Client: The target is a VpsT-like transcriptional regulator: MEKPNNIARVPCSLDKSFFRYWLMFLEPFHKLTKREIDVAASFVKQRYELSKVIKDSEILDRVTMSEDTKKKVREECNITLPHFQVILGKLRKNKVIVDGKINPKFIPNINADNDAFQLLLLFELK

The starting minibinder is: SYREELVLYKSGDKTAVLIHEIIDGKHFFTLKLRKGEKSIEARIEYDGDYYNKIVASSKAVAAEFFQ

Folding the sequences together gives this model.
Amino acid sequence: MEKPNNIARVPCSLDKSFFRYWLMFLEPFHKLTKREIDVAASFVKQRYELSKVIKDSEILDRVTMSEDTKKKVREECNITLPHFQVILGKLRKNKVIVDGKINPKFIPNINADNDAFQLLLLFELK
Amino acid sequence: SYREELVLYKSGDKTAVLIHEIIDGKHFFTLKLRKGEKSIEARIEYDGDYYNKIVASSKAVAAEFFQ
């Protein structure tokens, strides 16, 4: 099955809350709690920022799950290492992280179209 | 085709609308949020029955956006 063909509107700068809104909208598909969404959203945000300088998708996904990135996620979420590790386990269990990378279905495709800002994800559902 | 517009919230400069469309047998949801001059729009496609769950998640997003 093909990846979703998505178009997203992006303002001049994305609010930190944008990635939280995205994952809240998708709650029926990941069923994460509020704190787990905070952590997942932080990872998706970090991936988005890294994607501006890392164009190779395999390298991007590897760096996104690096210890440096995990430290930034813990700091941004103000969360202890033990609690963070529990949440990582939940992200794996609920298929938000698959094969050591963020499941592509939870990554918004963002199109920087000057005429409009919107977010579109096409889900492939069973 | 089918199109239904559900007003989830409307008060002052804040609106939240969820648009459900069926086009060629495919279901789409578009969430439109506005707070004054700021707006967010998100759209998803699915081929199952997630209507009630998407309505609930859309209301949760709107509540957070309007804080």

Consultant: Every structure and outcome here is a computed prediction, with no experiment to confirm it.

Client: The first round is E45K/E64A. Binder Glu45 grazes target Leu121, Leu122 and Phe123, while binder Glu64 forms a salt bridge with target Arg20 and rests against Tyr21 and Met24. Would these swaps be an upgrade for binding?

Consultant: No, a large predicted downgrade, with no reliable placement on the target. Losing the salt bridge may contribute, but the changes cannot be separated. The start remains the working design.

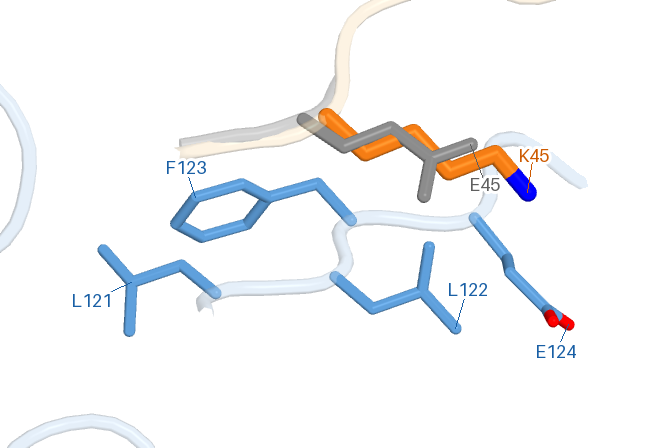
E45K beside target Leu121 to Glu124, with the old side chain gray, the new one orange and target residues blue. Throughout, dashed lines are the polar contacts of just the one model drawn; only those that persist from model to model count as bonds in the text.

Client: Ile40, on the binder's fourth strand, lies against target Tyr21. Does binding survive I40F intact?

Consultant: Yes, and it is predicted to improve greatly. Phe40 reaches target Phe18, Tyr21 and Trp22, and binder Ile44 also gains contact with that tryptophan. A broad ring probably fills this aromatic patch better than isoleucine. I40F enters the working design.

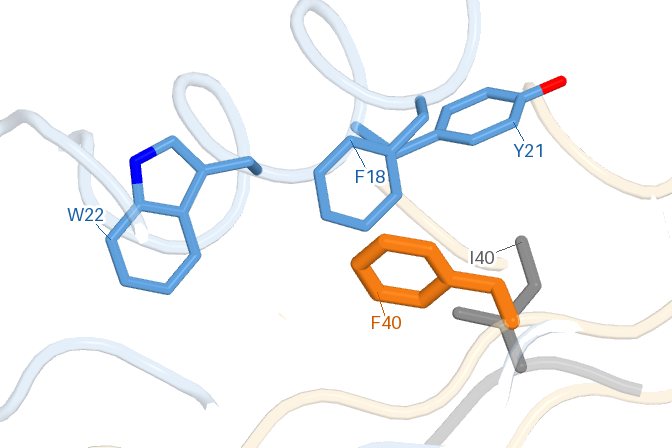
I40F with target Phe18, Tyr21 and Trp22.

Client: Ser57, in the binder's helix, sits against target Phe25 and Pro28 and hydrogen-bonds to the Phe25 backbone. Is binding gained or reduced with S57F?

Consultant: Sharply reduced in the prediction, with no trustworthy bound arrangement. Phenylalanine cannot make that hydrogen bond and is probably too bulky so near the target's helix.

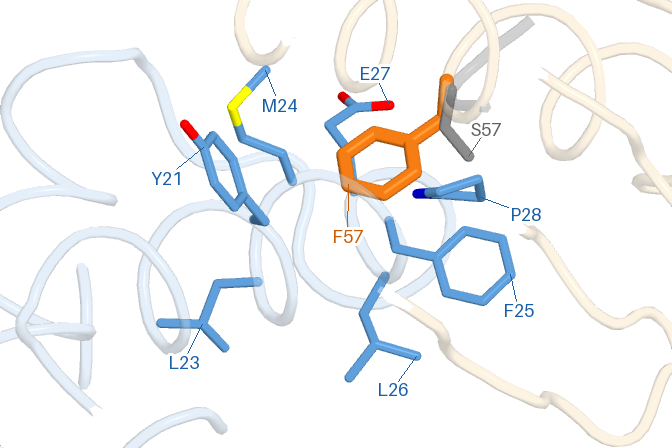
S57F laid onto the earlier design's pose, with target Met24, Phe25 and Pro28.

Client: Binder Ser39, on the fourth strand, only brushes target Arg9 and Val10. Evaluate S39I: better binder, worse binder, or equivalent?

Consultant: A better binder, as modelled. Ile39 settles against target Pro11, whose nonpolar ring likely suits a hydrocarbon side chain more than a small hydroxyl. S39I joins I40F in the working design.

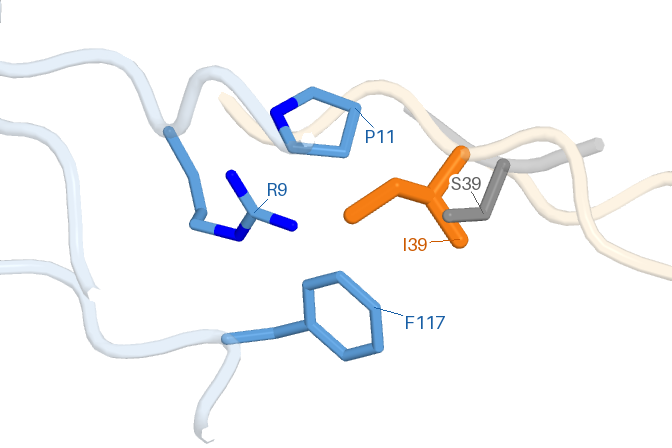
S39I with target Arg9, Pro11 and Phe117.

Client: The binder's Phe29, on its third strand, hardly reaches target Phe25. What is the impact of F29L on binding strength?

Consultant: Predicted strength is essentially unaffected. The binder repositions, but leucine makes the same marginal contact, suggesting the ring contributes little. The change is not kept.

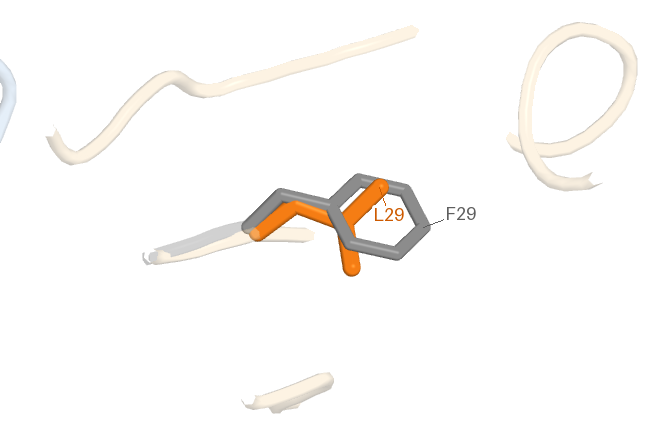
F29L, with the old binder laid onto the new pose and no target residue close enough to draw.

Client: Binder Phe40 touches target Phe18, Tyr21 and Trp22, and Ala60 in the binder's helix skims target Met24. Is F40M/A60S affinity-enhancing, affinity-reducing, or neutral?

Consultant: Affinity-reducing, by prediction. The binder moves, and Met40 keeps target Phe18 and Tyr21 but loses Trp22, while binder Ser60 stays marginal. The missing ring is the likelier cause, though it is not tested alone.

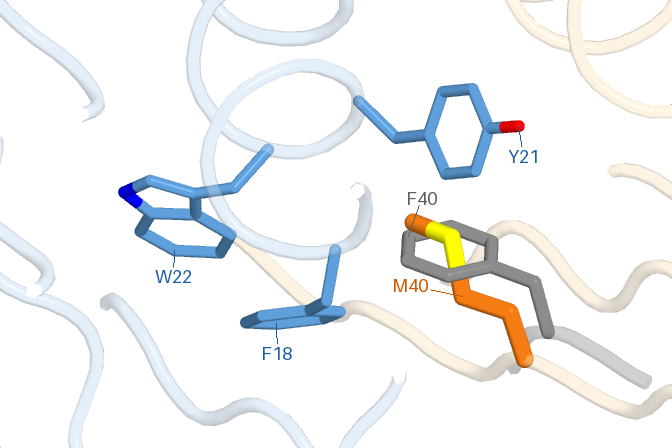
F40M with target Phe18, Tyr21 and Trp22.

Client: Binder Thr30, on the third strand, has no lasting target contact, while Tyr50 in the binder's helix covers target Pro28 and Phe29. Suppose someone swaps in T30S/Y50R. Is that an upgrade?

Consultant: No, a predicted downgrade. Ser30 stays uninvolved, and Arg50 trades the tyrosine's packing for a hydrogen bond to the backbone of target Pro28. That nonpolar patch may prefer a ring, although T30S could share the blame.

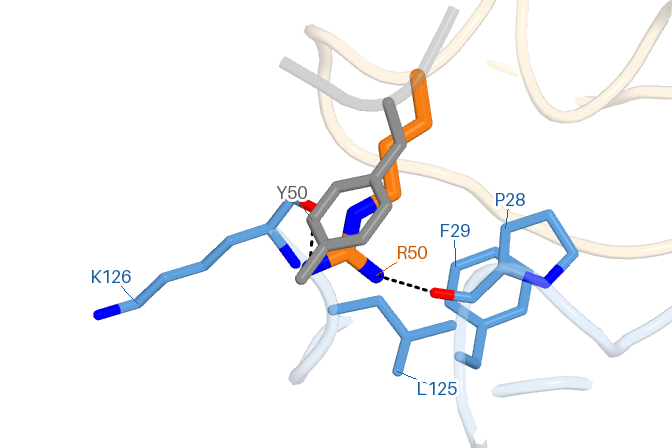
Y50R with target Pro28, Phe29, Leu125 and Lys126.

Client: Binder Glu45, on the fourth strand, now lies against the like-charged target Glu124 and shares a backbone hydrogen bond with target Leu125. Val61, in the binder's helix, nestles among target Tyr21, Met24 and Phe25. Does binding survive E45Y/V61W intact?

Consultant: No, predicted binding weakens severely, and no dependable complex emerges. Tryptophan plausibly overfills the space that valine occupies, but the tyrosine's part is unknown.

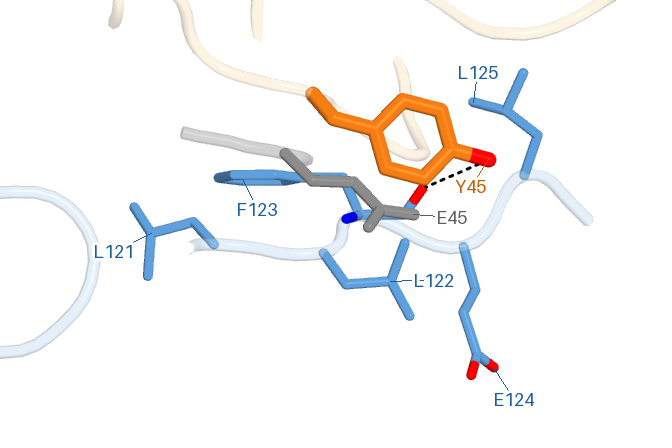
E45Y with target Leu121 to Leu125.

Client: Binder Tyr9 and Leu33, on the first and third strands, make no consistent contact with the target. Is binding gained or reduced with Y9F/L33A?

Consultant: Greatly reduced, as computed. Neither new residue engages the target, though binder Lys38 loses its hydrogen bond to target Tyr21. The contacts hardly explain so large a drop; the binder's own fold may be disturbed.

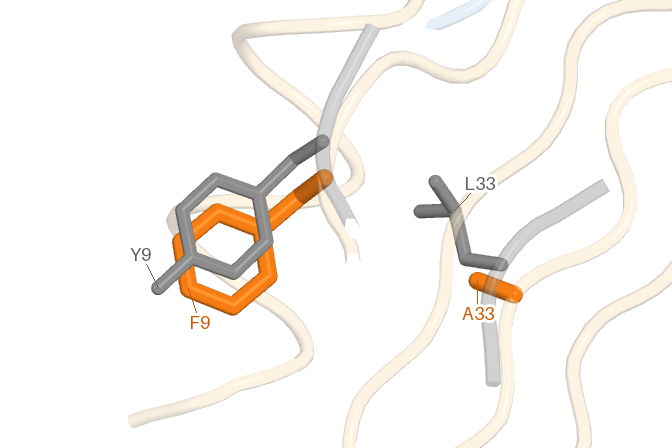
Y9F/L33A, with no target residue near enough to draw.

Client: Binder Phe40 meets target Phe18, Tyr21 and Trp22, and binder Tyr50 meets target Pro28 and Phe29. Is F40I/Y50D better, worse, or equivalent?

Consultant: A much worse binder in the prediction, and differently seated. Ile40 misses target Trp22, Asp50 holds no stable contact, and binder Lys38 loses its hydrogen bond to target Tyr21. The second round already favors phenylalanine over isoleucine, and placing a charge by a nonpolar patch probably adds to the cost.

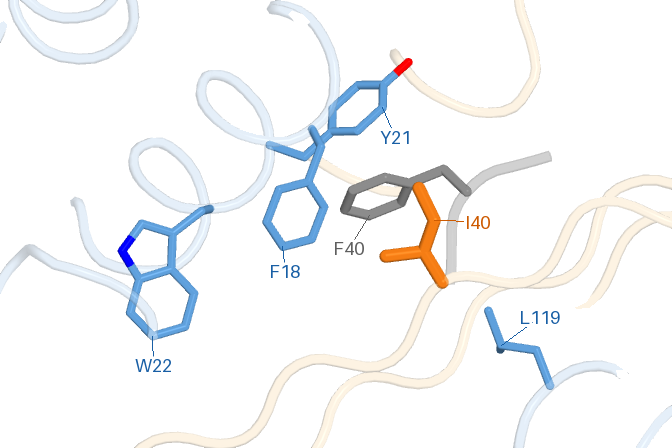
F40I with target Phe18, Tyr21, Trp22 and Leu119.

Client: Binder Phe28, on the third strand, has no regular target partner, and binder Ser57 hydrogen-bonds to the backbone of target Phe25. How does F28W/S57F affect binding strength?

Consultant: Modelled strength decreases steeply, leaving the binder's position uncertain. S57F does this alone, so it is probably sufficient here, and little can be said about F28W.

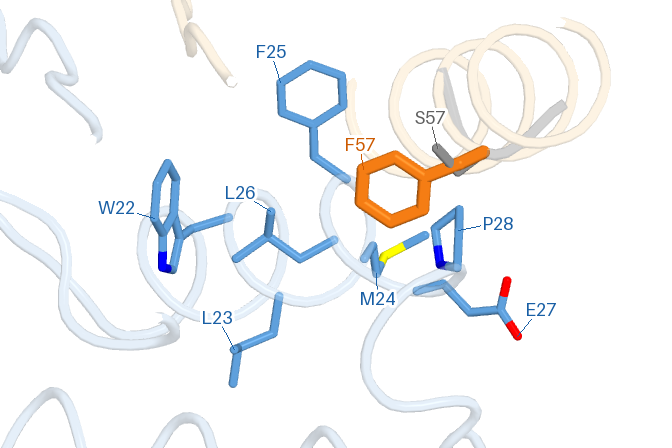
S57F overlaid on the earlier design's pose, with target Trp22 to Pro28.

Client: Binder Val61 contacts target Tyr21, Met24 and Phe25, while binder Glu64 pairs with target Arg20 and leans on Met24. Classify V61W/E64D: affinity-enhancing, affinity-reducing, or neutral?

Consultant: Strongly affinity-reducing, by prediction, with no credible docking. Both variants containing V61W fare this way, which points to crowding. Aspartate keeps the charge, but its shorter reach may also matter.

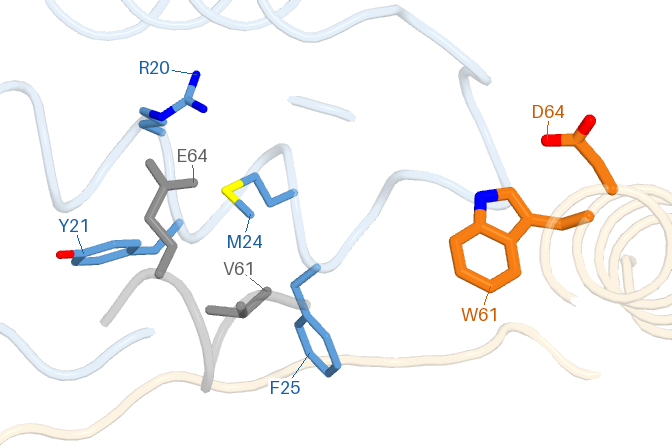
V61W/E64D laid onto the earlier design's pose, with target Arg20, Tyr21, Met24 and Phe25.

Client: Suppose E64Y alone replaces that binder glutamate, the salt-bridge partner of target Arg20. Would that be an upgrade?

Consultant: No, a computed downgrade. The binder resettles, with Tyr64 hydrogen-bonding to target Arg20 and lying against it, Tyr21 and Met24. The added packing apparently does not repay the lost charge pairing.

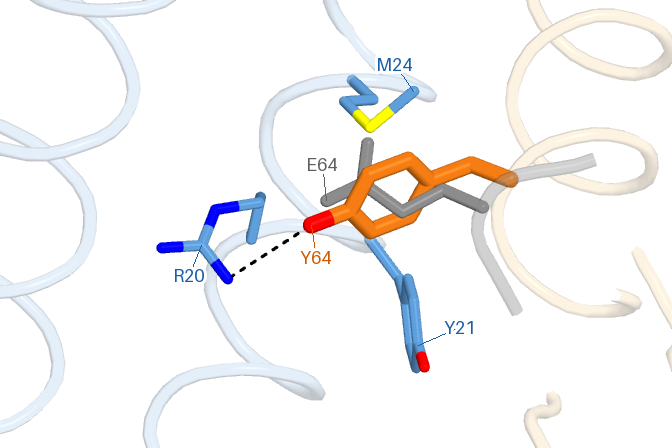
E64Y with target Arg20, Tyr21 and Met24.

Client: Binder Arg43, on the fourth strand, makes only glancing contact with target Trp22, Leu119 and Leu121. Does binding survive R43E intact?

Consultant: No, it is predicted to weaken. Binder Glu43 and Glu21 both gain salt bridges to target Lys3, and binder Glu41 gains one to target Arg9, yet binder Tyr50 loses target Pro28. The contacts do not clearly explain the decline, though exposed salt bridges often add little because water competes for the charges.

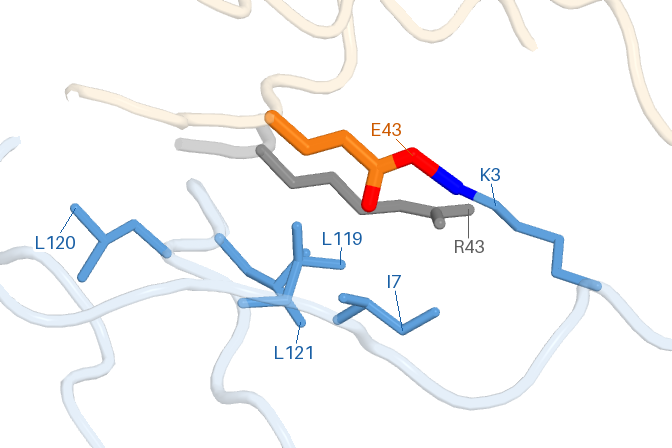
R43E with target Lys3, Ile7 and Leu119 to Leu121.

Client: Binder Glu45 adjoins target Glu124 and Leu125, and binder Ser57 holds its hydrogen bond to target Phe25. Is binding gained or reduced with E45R/S57V?

Consultant: Heavily reduced, as modelled. Arg45 only grazes target Leu121 to Phe123. Val57 still touches target Phe25 and Pro28 but lacks the hydrogen bond, and binder Tyr50 comes away from target Pro28 and Phe29. Replacing serine's hydroxyl with a branched hydrocarbon is a plausible cause, though this pair cannot prove it.

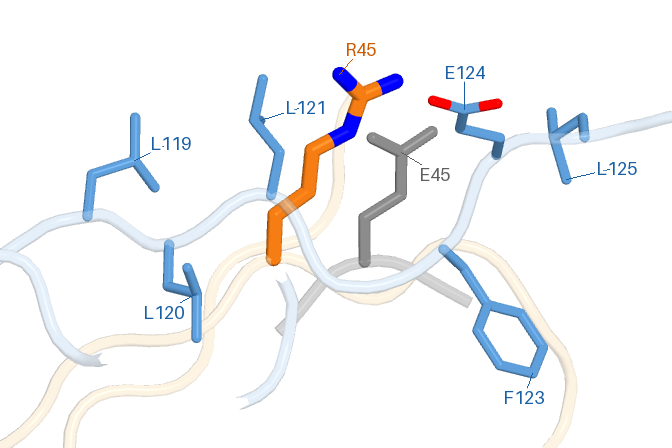
E45R with target Leu121, Phe123, Glu124 and Leu125.

Client: Binder Phe28 lacks a settled contact, and binder Glu45 faces the like charge of target Glu124. Evaluate F28L/E45R: better, worse, or equivalent?

Consultant: About equivalent in the prediction, so neither change is kept. Arg45 forms a salt bridge with target Glu124, touches Leu122 and shares a backbone hydrogen bond with Phe123, all without evident benefit. Since arginine is tolerated here, S57V looks like the main problem in the previous round.

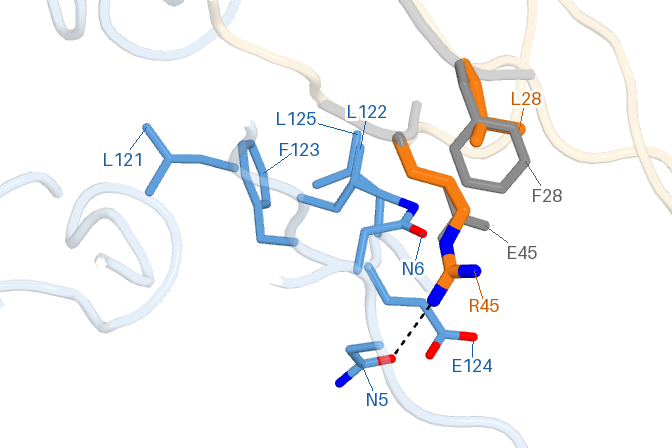
F28L/E45R with target Asn5, Asn6 and Leu121 to Leu125.

Client: Binder Tyr46, on the fourth strand, scarcely meets target Phe29 and Leu125. Lys53, in the binder's helix, rests on target Pro28 near the like-charged target Lys31. What does Y46A/K53D do to binding strength?

Consultant: Predicted strength increases. Ala46 sits against target Phe29, and Asp53 keeps the contact with target Pro28 without the like-charge pairing. A closer fit, less repulsion or both could be responsible. Both changes enter the working design.

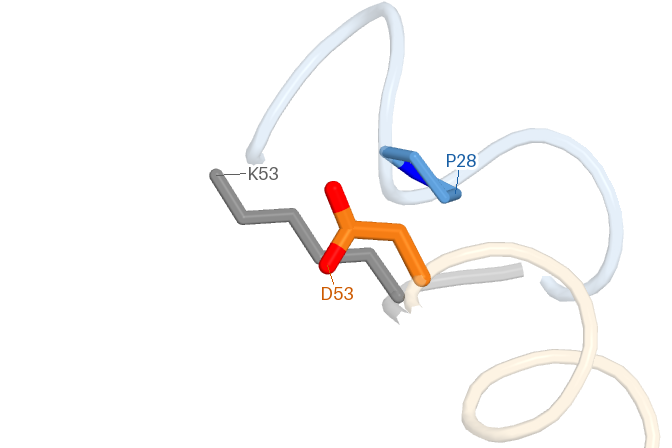
K53D with target Pro28.

Client: Binder Ala46 now touches target Phe29. Is A46V affinity-enhancing, affinity-reducing, or neutral?

Consultant: Roughly neutral, as computed. Val46 keeps that contact, while the binder shifts and its Tyr50 loses target Pro28. The extra bulk seems tolerated but unrewarded, so alanine stays.

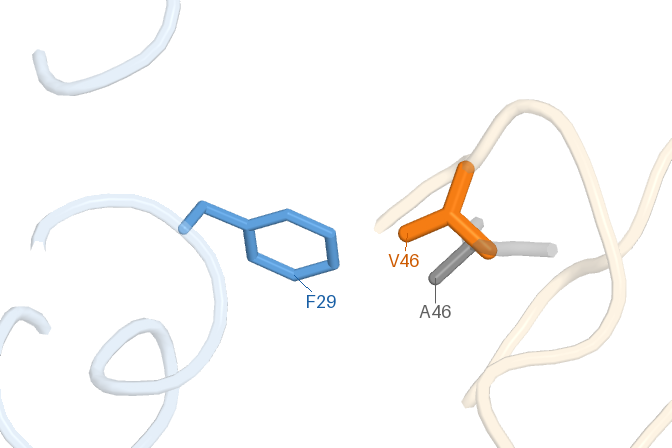
A46V with target Phe29.

Client: Ile54, in the binder's helix, presses on target Phe25 and Phe29, and binder Ser57 is tucked against target Phe25 and Pro28. Would swapping in I54W/S57W be an upgrade?

Consultant: No, a large predicted downgrade, with no convincing bound structure. Two tryptophans probably cannot fit between the helices, and serine's hydrogen bond is forfeited, though neither change is isolated.

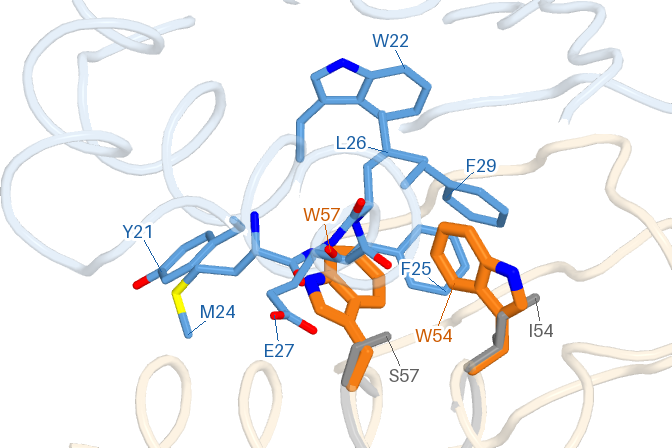
I54W/S57W laid onto the earlier design's pose, with target Met24, Phe25, Leu26 and Phe29.

Client: Which design ranks best overall?

Consultant: The one carrying S39I/I40F/Y46A/K53D, which has a confidently modelled interface and is predicted to bind far better than the start: SYREELVLYKSGDKTAVLIHEIIDGKHFFTLKLRKGEKIFEARIEADGDYYNDIVASSKAVAAEFFQ

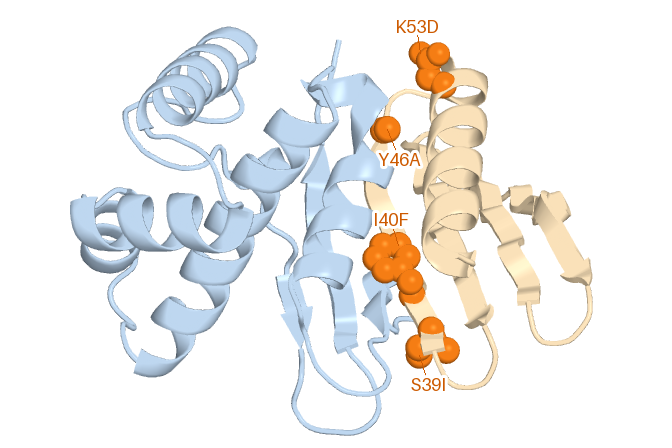
The whole final complex, with the target pale blue, the binder pale orange and side chains that differ from the start as orange spheres.

Client: What does this target want from a binder?

Consultant: The predictions favor close nonpolar cover of the target's helical surface from Phe18 to Phe29. On the binder's fourth strand, that means an aromatic ring at 40 for target Phe18, Tyr21 and Trp22, compact nonpolar residues at 42 and 44 for target Trp22 and Phe25, and alanine or valine at 46 for target Phe29. A hydrophobic residue at binder position 39 helps beside target Arg9 and Pro11.

Along the binder's helix, they favor tyrosine at 50 over target Pro28 and Phe29, modest aliphatic side chains at 54 and 61, serine at 57 to bond with the backbone of target Phe25, and glutamate at 64 to pair with target Arg20. Aspartate suits binder position 53, though its benefit is seen only alongside Y46A.

They disfavor bulk at binder position 57 and probably at 54 and 61, and variants with a charge at 50 fare worse. Extra salt bridges do not guarantee better predicted binding, and changing residues away from the interface, as in Y9F/L33A, can still be costly.